# Shaping a minibinder against a PEP-CTERM domain protein

A phenylalanine in a proline-rich loop is the landmark of this site on the target, a PEP-CTERM protein-sorting domain-containing protein from a Verrucomicrobiales bacterium. Facing it is a minibinder of 64 residues. All structures and effects on binding described here are computed predictions, not laboratory measurements.

Target sequence: MKKTALLAALTLGSVAMYGQGTINTFNGFPPTPTSEIAYVRDYSPGVGDLLATATGRVELLTLEGQVLSSVKDGTGNPLALPGLFSLGVTTIPGSTAGQPASVILRAWDNTTGSTYATALERKSVVVTFPTVGGPTAPSNFVTGSNFTGLQLELVPEPSTVALAALGVAGLFFVVRRKN

Starting binder: EPPPFNLDEFEYEEKNGLLIYTYDSSDGWEYTLMRPIEAPDDDPNEYTLIARKGNEVRYYLIER

Backbone model:
């Protein structure tokens, strides 16, 4: 075996020995000692009601779309209490303990569709950690402004947006022609 | 400041990754104390206390 190939193998092995980043995937610690919990909320008017335990589902993904914590078949993880998820310690592939990392948190109402992709009431957000912990000291999921909660939205109808834009544009053309 | 409490008087439940203790005080306050079941070895003592009376809700991060 050539000396160059042996050195390259040792270098790769060394990198693989460092721990990947981990997070404690629980939204129930308040961001400051007396602030409100960063709840998952439904589509109800205003800020929304706490997403119901029976129908609320959540998933955690890498930015590349790899599911990190889910029930098989894509039906998601149940909530523990209204608006609250506790998915355990989650390892983030491709991350390094002590470095920044990001994940996608997504939630939906399973009465509007059994999976995230089919649900009509759903929302996803990128959650960024300034530093992620190692296997024995995972970072909290809520570290302040990195996650302030999530309210489901109704999946927008593309034609509604297009029709509104055409209507406004048409109004501007009519006004200009009168002069 | 959170009120003093005795965990022996709380009702206990584990549900979907969460440890949950509940207690209804005689003064009308309802308490929920909770933490993740999977806690790291070097951060095992953080709990959230939710105190509710009617529409009033108070949140506390408690370290033991």

The landmark, target Phe29, meets binder Pro36, Glu46 and Leu61, which come from successive strands. Nearby, binder Thr48, Ile50 and Tyr59 gather around target Ile37, while binder Leu18 rests on a hydrophobic patch that includes target Phe26 and Leu81. Each mutant is made from, and compared with, the working design, meaning the best binder so far. Edits always refer to the binder.

Mutant 1. T48I with Y59W is computed to be strongly unfavorable. On the binder's fourth strand, Thr48 hydrogen-bonds to the backbone of target Gly28, a bond that isoleucine has no hydroxyl to make. On the fifth strand, tryptophan reaches target Pro30 but gives up the tyrosine's contacts with target Glu36 and Tyr39. Either loss could matter, and the starting binder remains the working design.

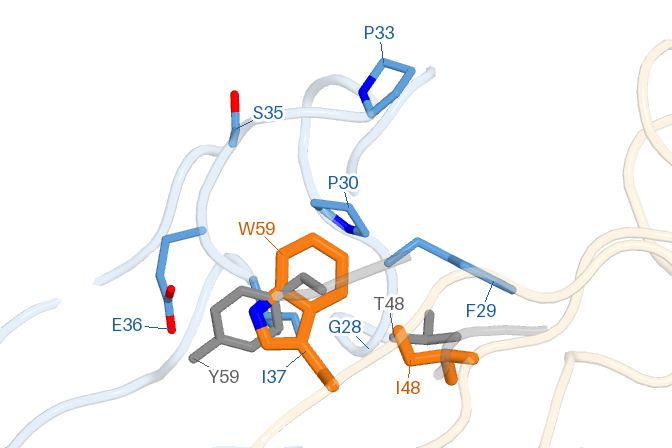
Y59W and T48I, with old side chains in gray, new ones in orange, and target residues including Gly28, Pro30 and Ile37 in blue. Only one of the repeated predictions is pictured each time, with dashes for its possible hydrogen bonds; the discussion ignores those that don't recur across predictions.

Mutant 2. L18F, Y47R, I50M and Y59F together are computed to be highly unfavorable. The mutant has no reliable placement on the target, so its contacts cannot be read. Binder Leu18 and Ile50 originally meet nonpolar target side chains, and their replacements stay nonpolar, which hints that shape matters too. The new charge at binder position 47 or the missing hydroxyl at 59 could also contribute.

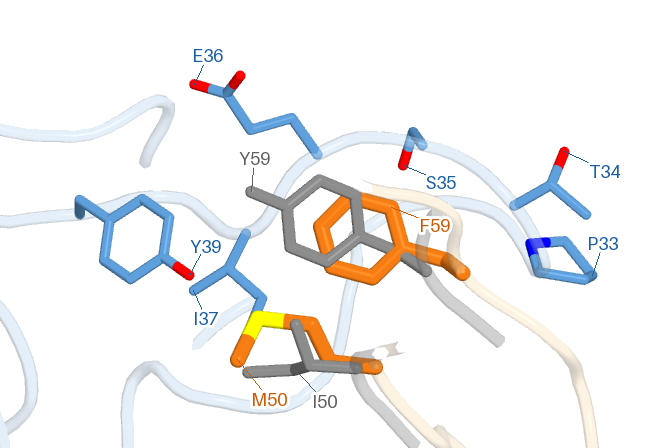
Y59F and I50M, overlaid on the working design's pose near target Ser35, Glu36, Ile37 and Tyr39.

Mutant 3. The set L18M, P36R, Y59M and Y60F is computed to be very unfavorable. Pro36, on the binder's third strand, lies against target Phe26 and Phe29. A long, charged arginine plausibly suits those rings less well than compact proline, while Y59M removes an aromatic ring from the interface. The predicted arrangement is too uncertain to separate these effects.

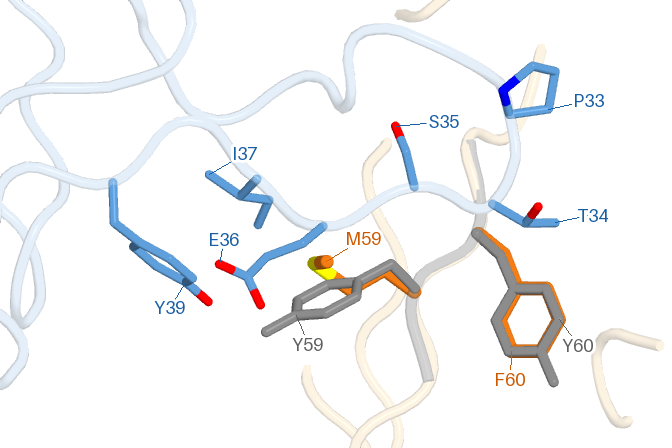
Y59M and Y60F, superimposed on the working design's pose beside target Pro33, Thr34, Ile37 and Tyr39.

Mutant 4. Pairing E38L with Y47K is computed to be sharply unfavorable. Binder Glu38, in a loop, touches target Gly88 and hydrogen-bonds to the backbone of target Val89, whereas binder Tyr47 only grazes target Phe29. Leucine's side chain cannot form that bond, a possible reason why no dependable complex emerges, though the lysine may share the blame.

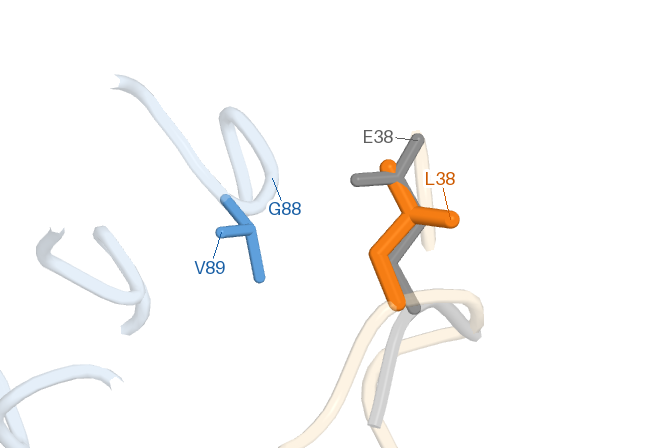
E38L beside target Gly88 and Val89.

Mutant 5. For N16T, M34F, E46W and Y60I, the computed effect is strongly unfavorable. The binder's loop residue Asn16 normally hydrogen-bonds to the backbone of target Leu79, which the shorter threonine may not reach. Bulky rings at binder positions 34 and 46 might also crowd target Gly28 and Phe29. Without a trustworthy model of the complex, both ideas remain conjecture.

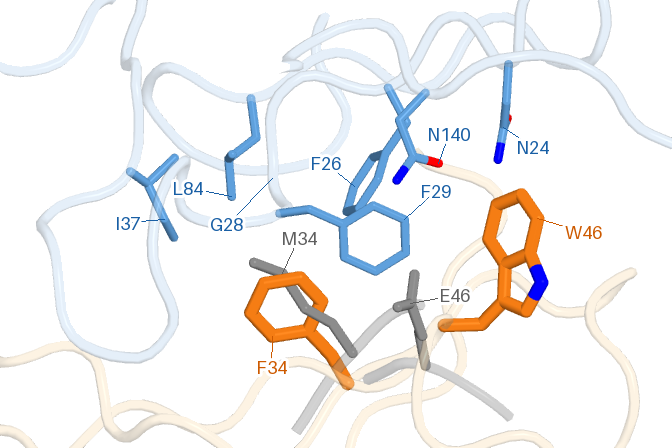
M34F and E46W, laid over the working design's pose near target Phe26, Gly28, Phe29 and Leu84.

Mutant 6. G17S, D41T, D42L and Y59L are computed to be unfavorable by a wide margin. The binder's position becomes uncertain. Its Gly17 ordinarily makes a backbone hydrogen bond to target Ser86, perhaps using a loop conformation that glycine adopts most easily. Leucine at binder position 59 is also unlikely to match tyrosine's reach across target Ser35, Glu36, Ile37 and Tyr39.

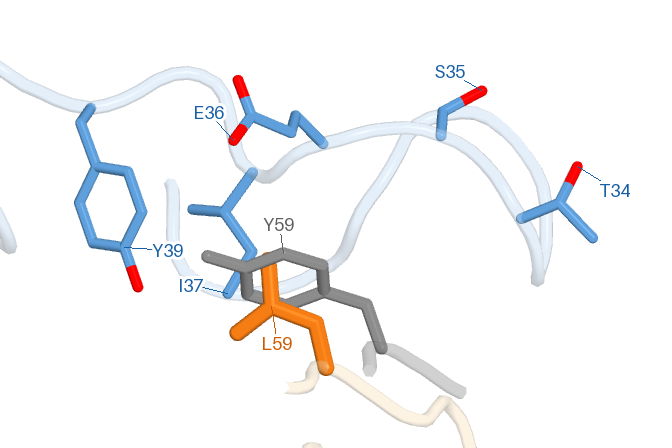
Y59L with target Ser35, Glu36, Ile37 and Tyr39.

Mutant 7. M34I with E46K is computed to be favorable, and both edits enter the working design. On the binder's third strand, Met34 touches target Gly28 and Leu84, whereas Ile34 leans on the ring of target Phe26. Binder Lys46 keeps glutamate's contact with target Phe29, and binder Tyr59 gains a hydrogen bond to target Tyr39. Beta-branched isoleucine suits a strand and may present a firmer nonpolar surface, but the gain belongs to the pair.

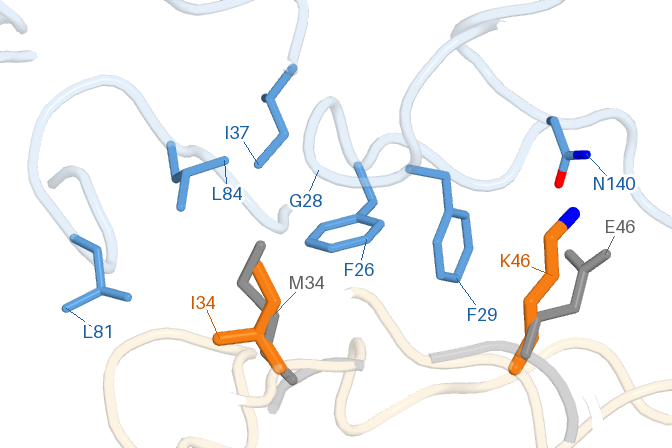
M34I and E46K among target Phe26, Gly28, Phe29 and Leu84.

Mutant 8. Combining N16F and I50P is computed to be severely unfavorable. Phenylalanine cannot reproduce the asparagine's hydrogen bond to target Leu79. Proline, which lacks a backbone amide hydrogen, may disrupt the binder's fourth strand where Ile50 meets target Ile37. Either could explain why the prediction settles on no clear binding mode.

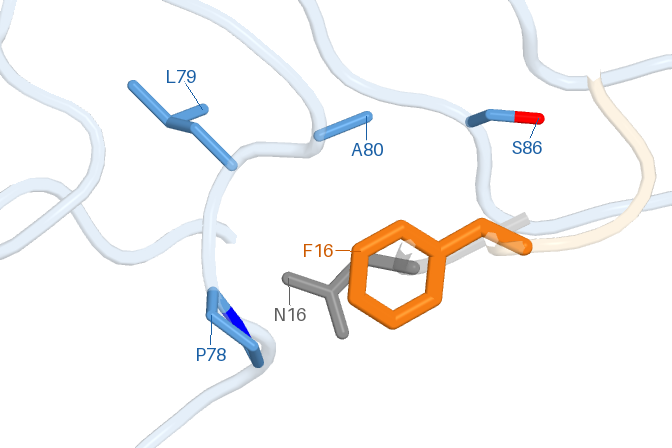
N16F near target Pro78, Leu79, Ala80 and Ser86.

Mutant 9. With K15S, N16L, Y47D and I50S, the result is computed to be highly unfavorable. No credible docking remains to inspect. Leucine is about the size of binder Asn16 but lacks its hydrogen-bonding amide, and serine offers target Ile37 much less nonpolar surface than binder Ile50 does. Polarity may thus be mismatched in both places.

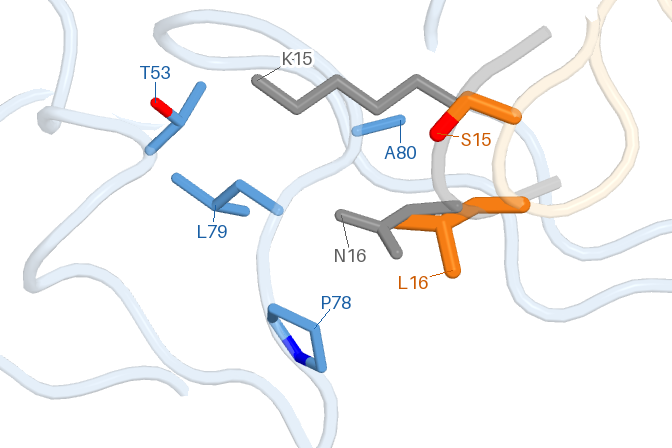
N16L and K15S beside target Thr53, Pro78, Leu79 and Ala80.

Mutant 10. L18N, K46R, T48R and Y59I are jointly computed to be very unfavorable. The complex is poorly defined, so any explanation rests on the old contacts. Asparagine would bring a polar group to target Phe26 and Leu81, arginine may be too long for threonine's place beside target Gly28, and isoleucine lacks tyrosine's ring and hydroxyl for meeting target Tyr39.

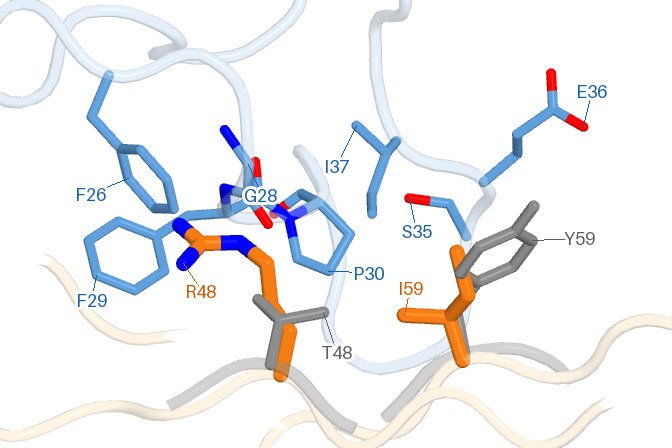
Y59I and T48R, overlaid on the working design's pose near target Gly28, Pro30, Glu36 and Ile37.

Mutant 11. D41E plus T48I is computed to be strongly unfavorable. Binder residue 41 stays at the fringe, brushing target Thr136 and now Ala137. Binder Ile48 touches target Gly28, Phe29 and Ile37 but loses threonine's hydrogen bond. Binder Ile50 also parts from target Ile37, and binder Tyr59 from target Ser35 and Glu36. Since mutant 1 loses the same bond, T48I is the likelier cause, although it is not tested alone.

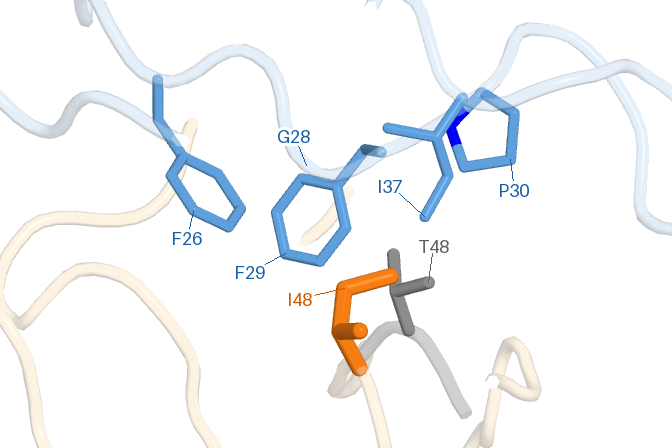
T48I among target Gly28, Phe29, Pro30 and Ile37.

Mutant 12. The computed outcome of K15Y with P36L is markedly unfavorable. Lys15, on the binder's first strand, only skims target Thr53 and Ala80, so suspicion falls more on binder Pro36 against the target's phenylalanines. Leucine is nonpolar too, yet the mutant finds no convincing position, suggesting that proline's shape or rigidity matters.

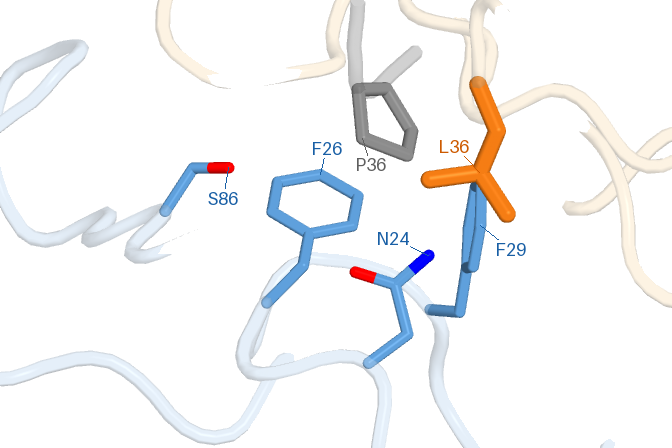
P36L with target Asn24, Phe26, Phe29 and Ser86.

Mutant 13. Introducing L18E, P36D, R52P and L61V is computed to be heavily unfavorable. No reliable geometry results. The acidic side chains would face the hydrophobic surface around target Phe26, where shedding their water is probably costly. Proline may also distort the binder's fourth strand, and valine shortens the side chain that meets target Phe29, Pro30 and Pro33.

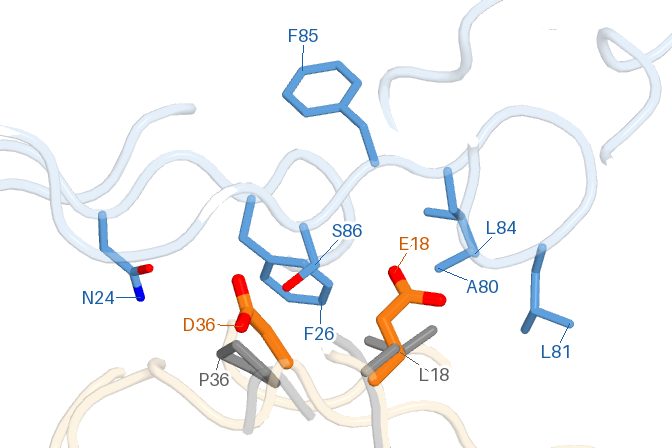
L18E and P36D, superimposed on the working design's pose near target Phe26, Ala80, Leu81 and Ser86.

Mutant 14. G17Y, D41S, Y47Q and T48H are computed to be very unfavorable as a group. They put rings in place of the small binder residues Gly17 and Thr48, which hydrogen-bond to target Ser86 and Gly28 respectively. Crowding at these close approaches is a reasonable guess, but the mutant's placement is too doubtful to confirm it.

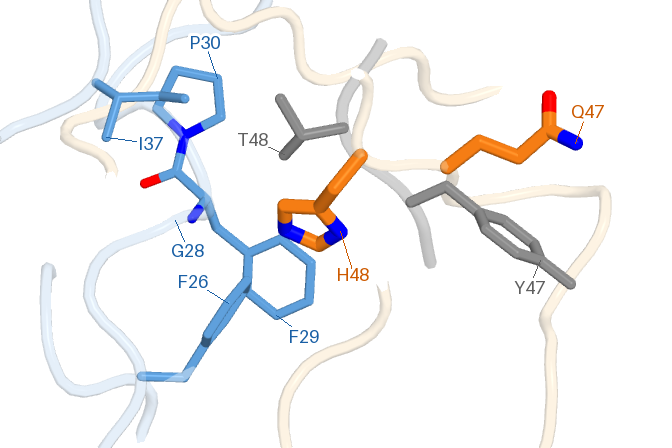
T48H and Y47Q, laid over the working design's pose beside target Gly28, Phe29, Pro30 and Ile37.

Mutant 15. The set Y12F, K15R, D41P and A51L is computed to be favorable, and all four edits are carried forward. Binder Pro41 rests against target Thr136, which aspartate only grazes, and may stiffen its loop. Binder Arg15 remains peripheral, adding a faint touch on target Leu81. Binder positions 12 and 51 have no persistent target contact before or after, so any contribution from them is presumably through the fold. No single edit can be credited.

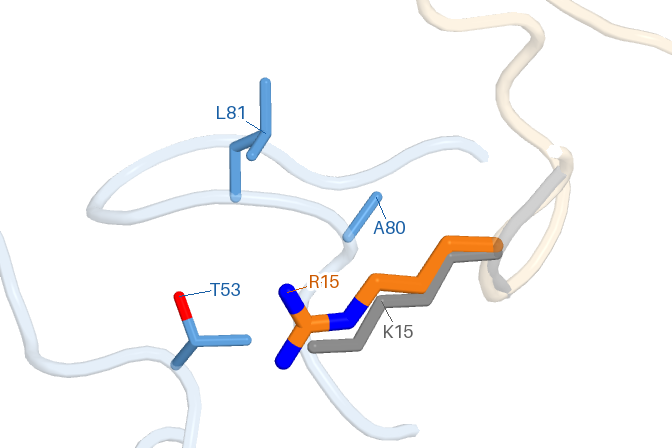
K15R near target Thr53, Ala80 and Leu81.

Mutant 16. Together, L19F, D24I, E38D and K46I are computed to be about neutral, and the working design is unchanged. Binder Asp38 still touches target Gly88 and Val89, trading glutamate's hydrogen bond to Val89 for one from its own backbone to target Asn24. Binder Ile46 maintains the contact with target Phe29, suggesting that a positive charge is not essential there. Binder positions 19 and 24 make no lasting target contact.

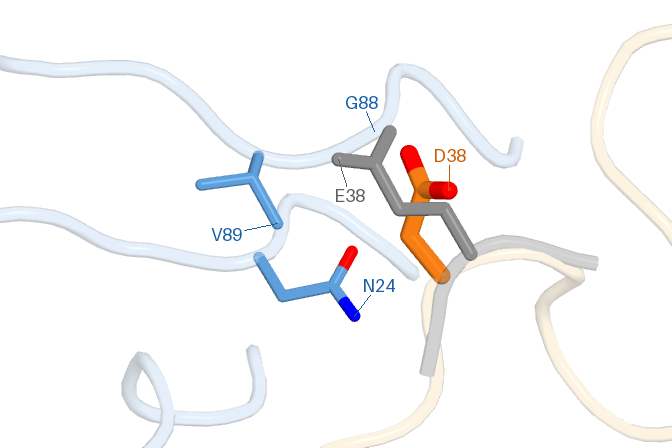
E38D beside target Asn24, Gly88 and Val89.

Mutant 17. P36K with L61D is computed to be sharply unfavorable. Both put charges in place of nonpolar side chains that meet target Phe29, and binder Leu61 also shares a backbone-to-backbone hydrogen bond with target Pro33. The mutant cannot be placed with confidence, consistent with this surface preferring nonpolar partners at these positions.

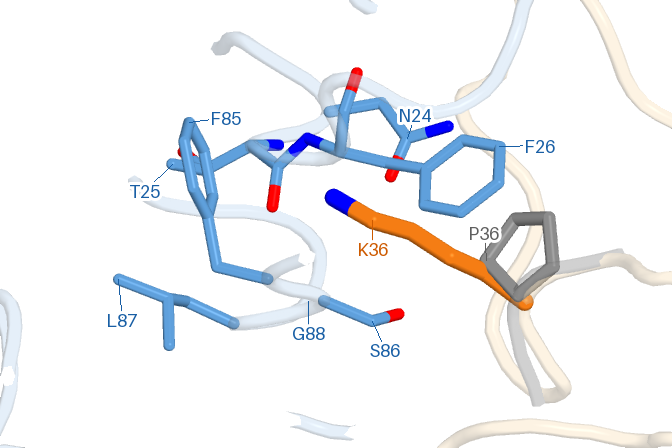
P36K, overlaid on the working design's pose near target Asn24, Phe26 and Ser86.

Mutant 18. For R15S, G17S, L18F and I37K, the effect is computed to be strongly unfavorable. Binder Phe18 keeps leucine's partners and adds target Leu84, but the binder shifts. Its Ser17 lacks glycine's hydrogen bond to target Ser86, and its Asn16 loses hold of target Pro78, Leu79 and Ala80. The larger residues at 17 and 18 may pry this loop away, at a cost that the extra packing does not repay.

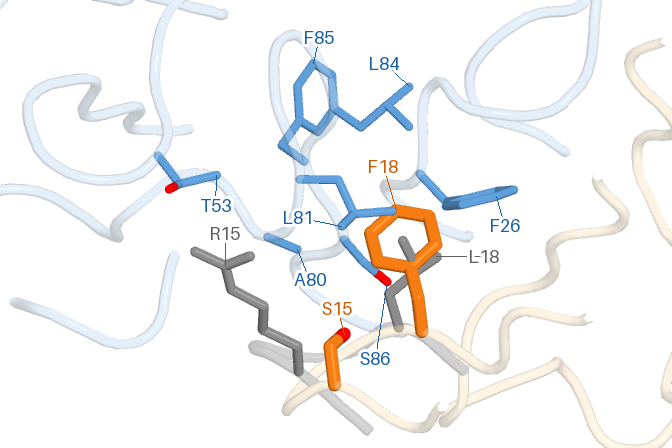
L18F and R15S with target Phe26, Ala80, Leu81, Leu84 and Ser86.

The best design overall is mutant 15, which carries Y12F, K15R, M34I, D41P, E46K and A51L. It is computed to be favorable relative to the start, and its interface is confidently predicted.

Final binder: EPPPFNLDEFEFEERNGLLIYTYDSSDGWEYTLIRPIEAPPDDPNKYTLILRKGNEVRYYLIER

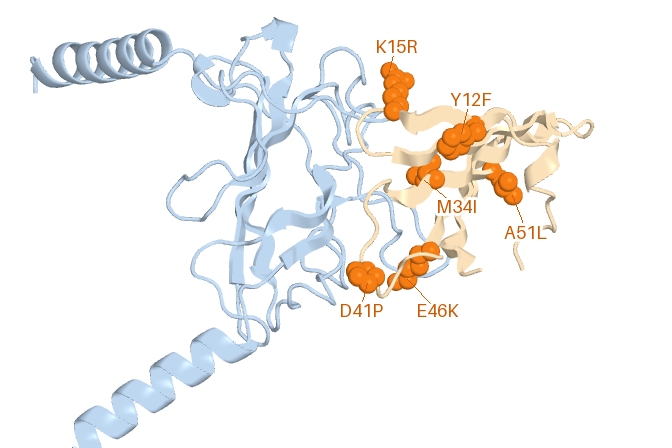
The whole final complex, with the target in pale blue, the binder in pale orange, and side chains that differ from the start as orange spheres.

For this target, the predictions favor a closely fitted nonpolar center. Binder Leu18, Ile20 and Ile34 cover the patch around target Phe26 and Leu81, and compact binder Pro36 meets target Phe26 and Phe29. Binder Leu61 lies along the proline-rich loop, while binder Ile50 and the aromatic Tyr59 cover target Ile37. Binder position 46 appears more permissive, touching target Phe29 as glutamate, lysine or isoleucine.

Around that center, the predictions favor hydrogen bonds, often to the target's backbone: binder Asn16 to Leu79, binder Thr48 to Gly28 and binder Glu38 to Val89, although aspartate seems tolerated at 38. Binder Gly17 bonds to target Ser86, and binder Tyr59 to target Tyr39. At the rim, binder Pro40, Pro41 and Asp42 lie along target Thr136 to Pro138, and binder Asp43 bonds to target Asn140.

Because the edits come in groups, the cautions are inferences. The predictions argue against charge at binder positions 18, 36 and 61, extra bulk at 17, 18 and 36, proline in the fourth strand, and replacing Asn16, Thr48, Ile50 or Tyr59. In particular, they favor keeping a small hydrogen-bonding residue where the target offers its backbone, even when a more hydrophobic one would pack there.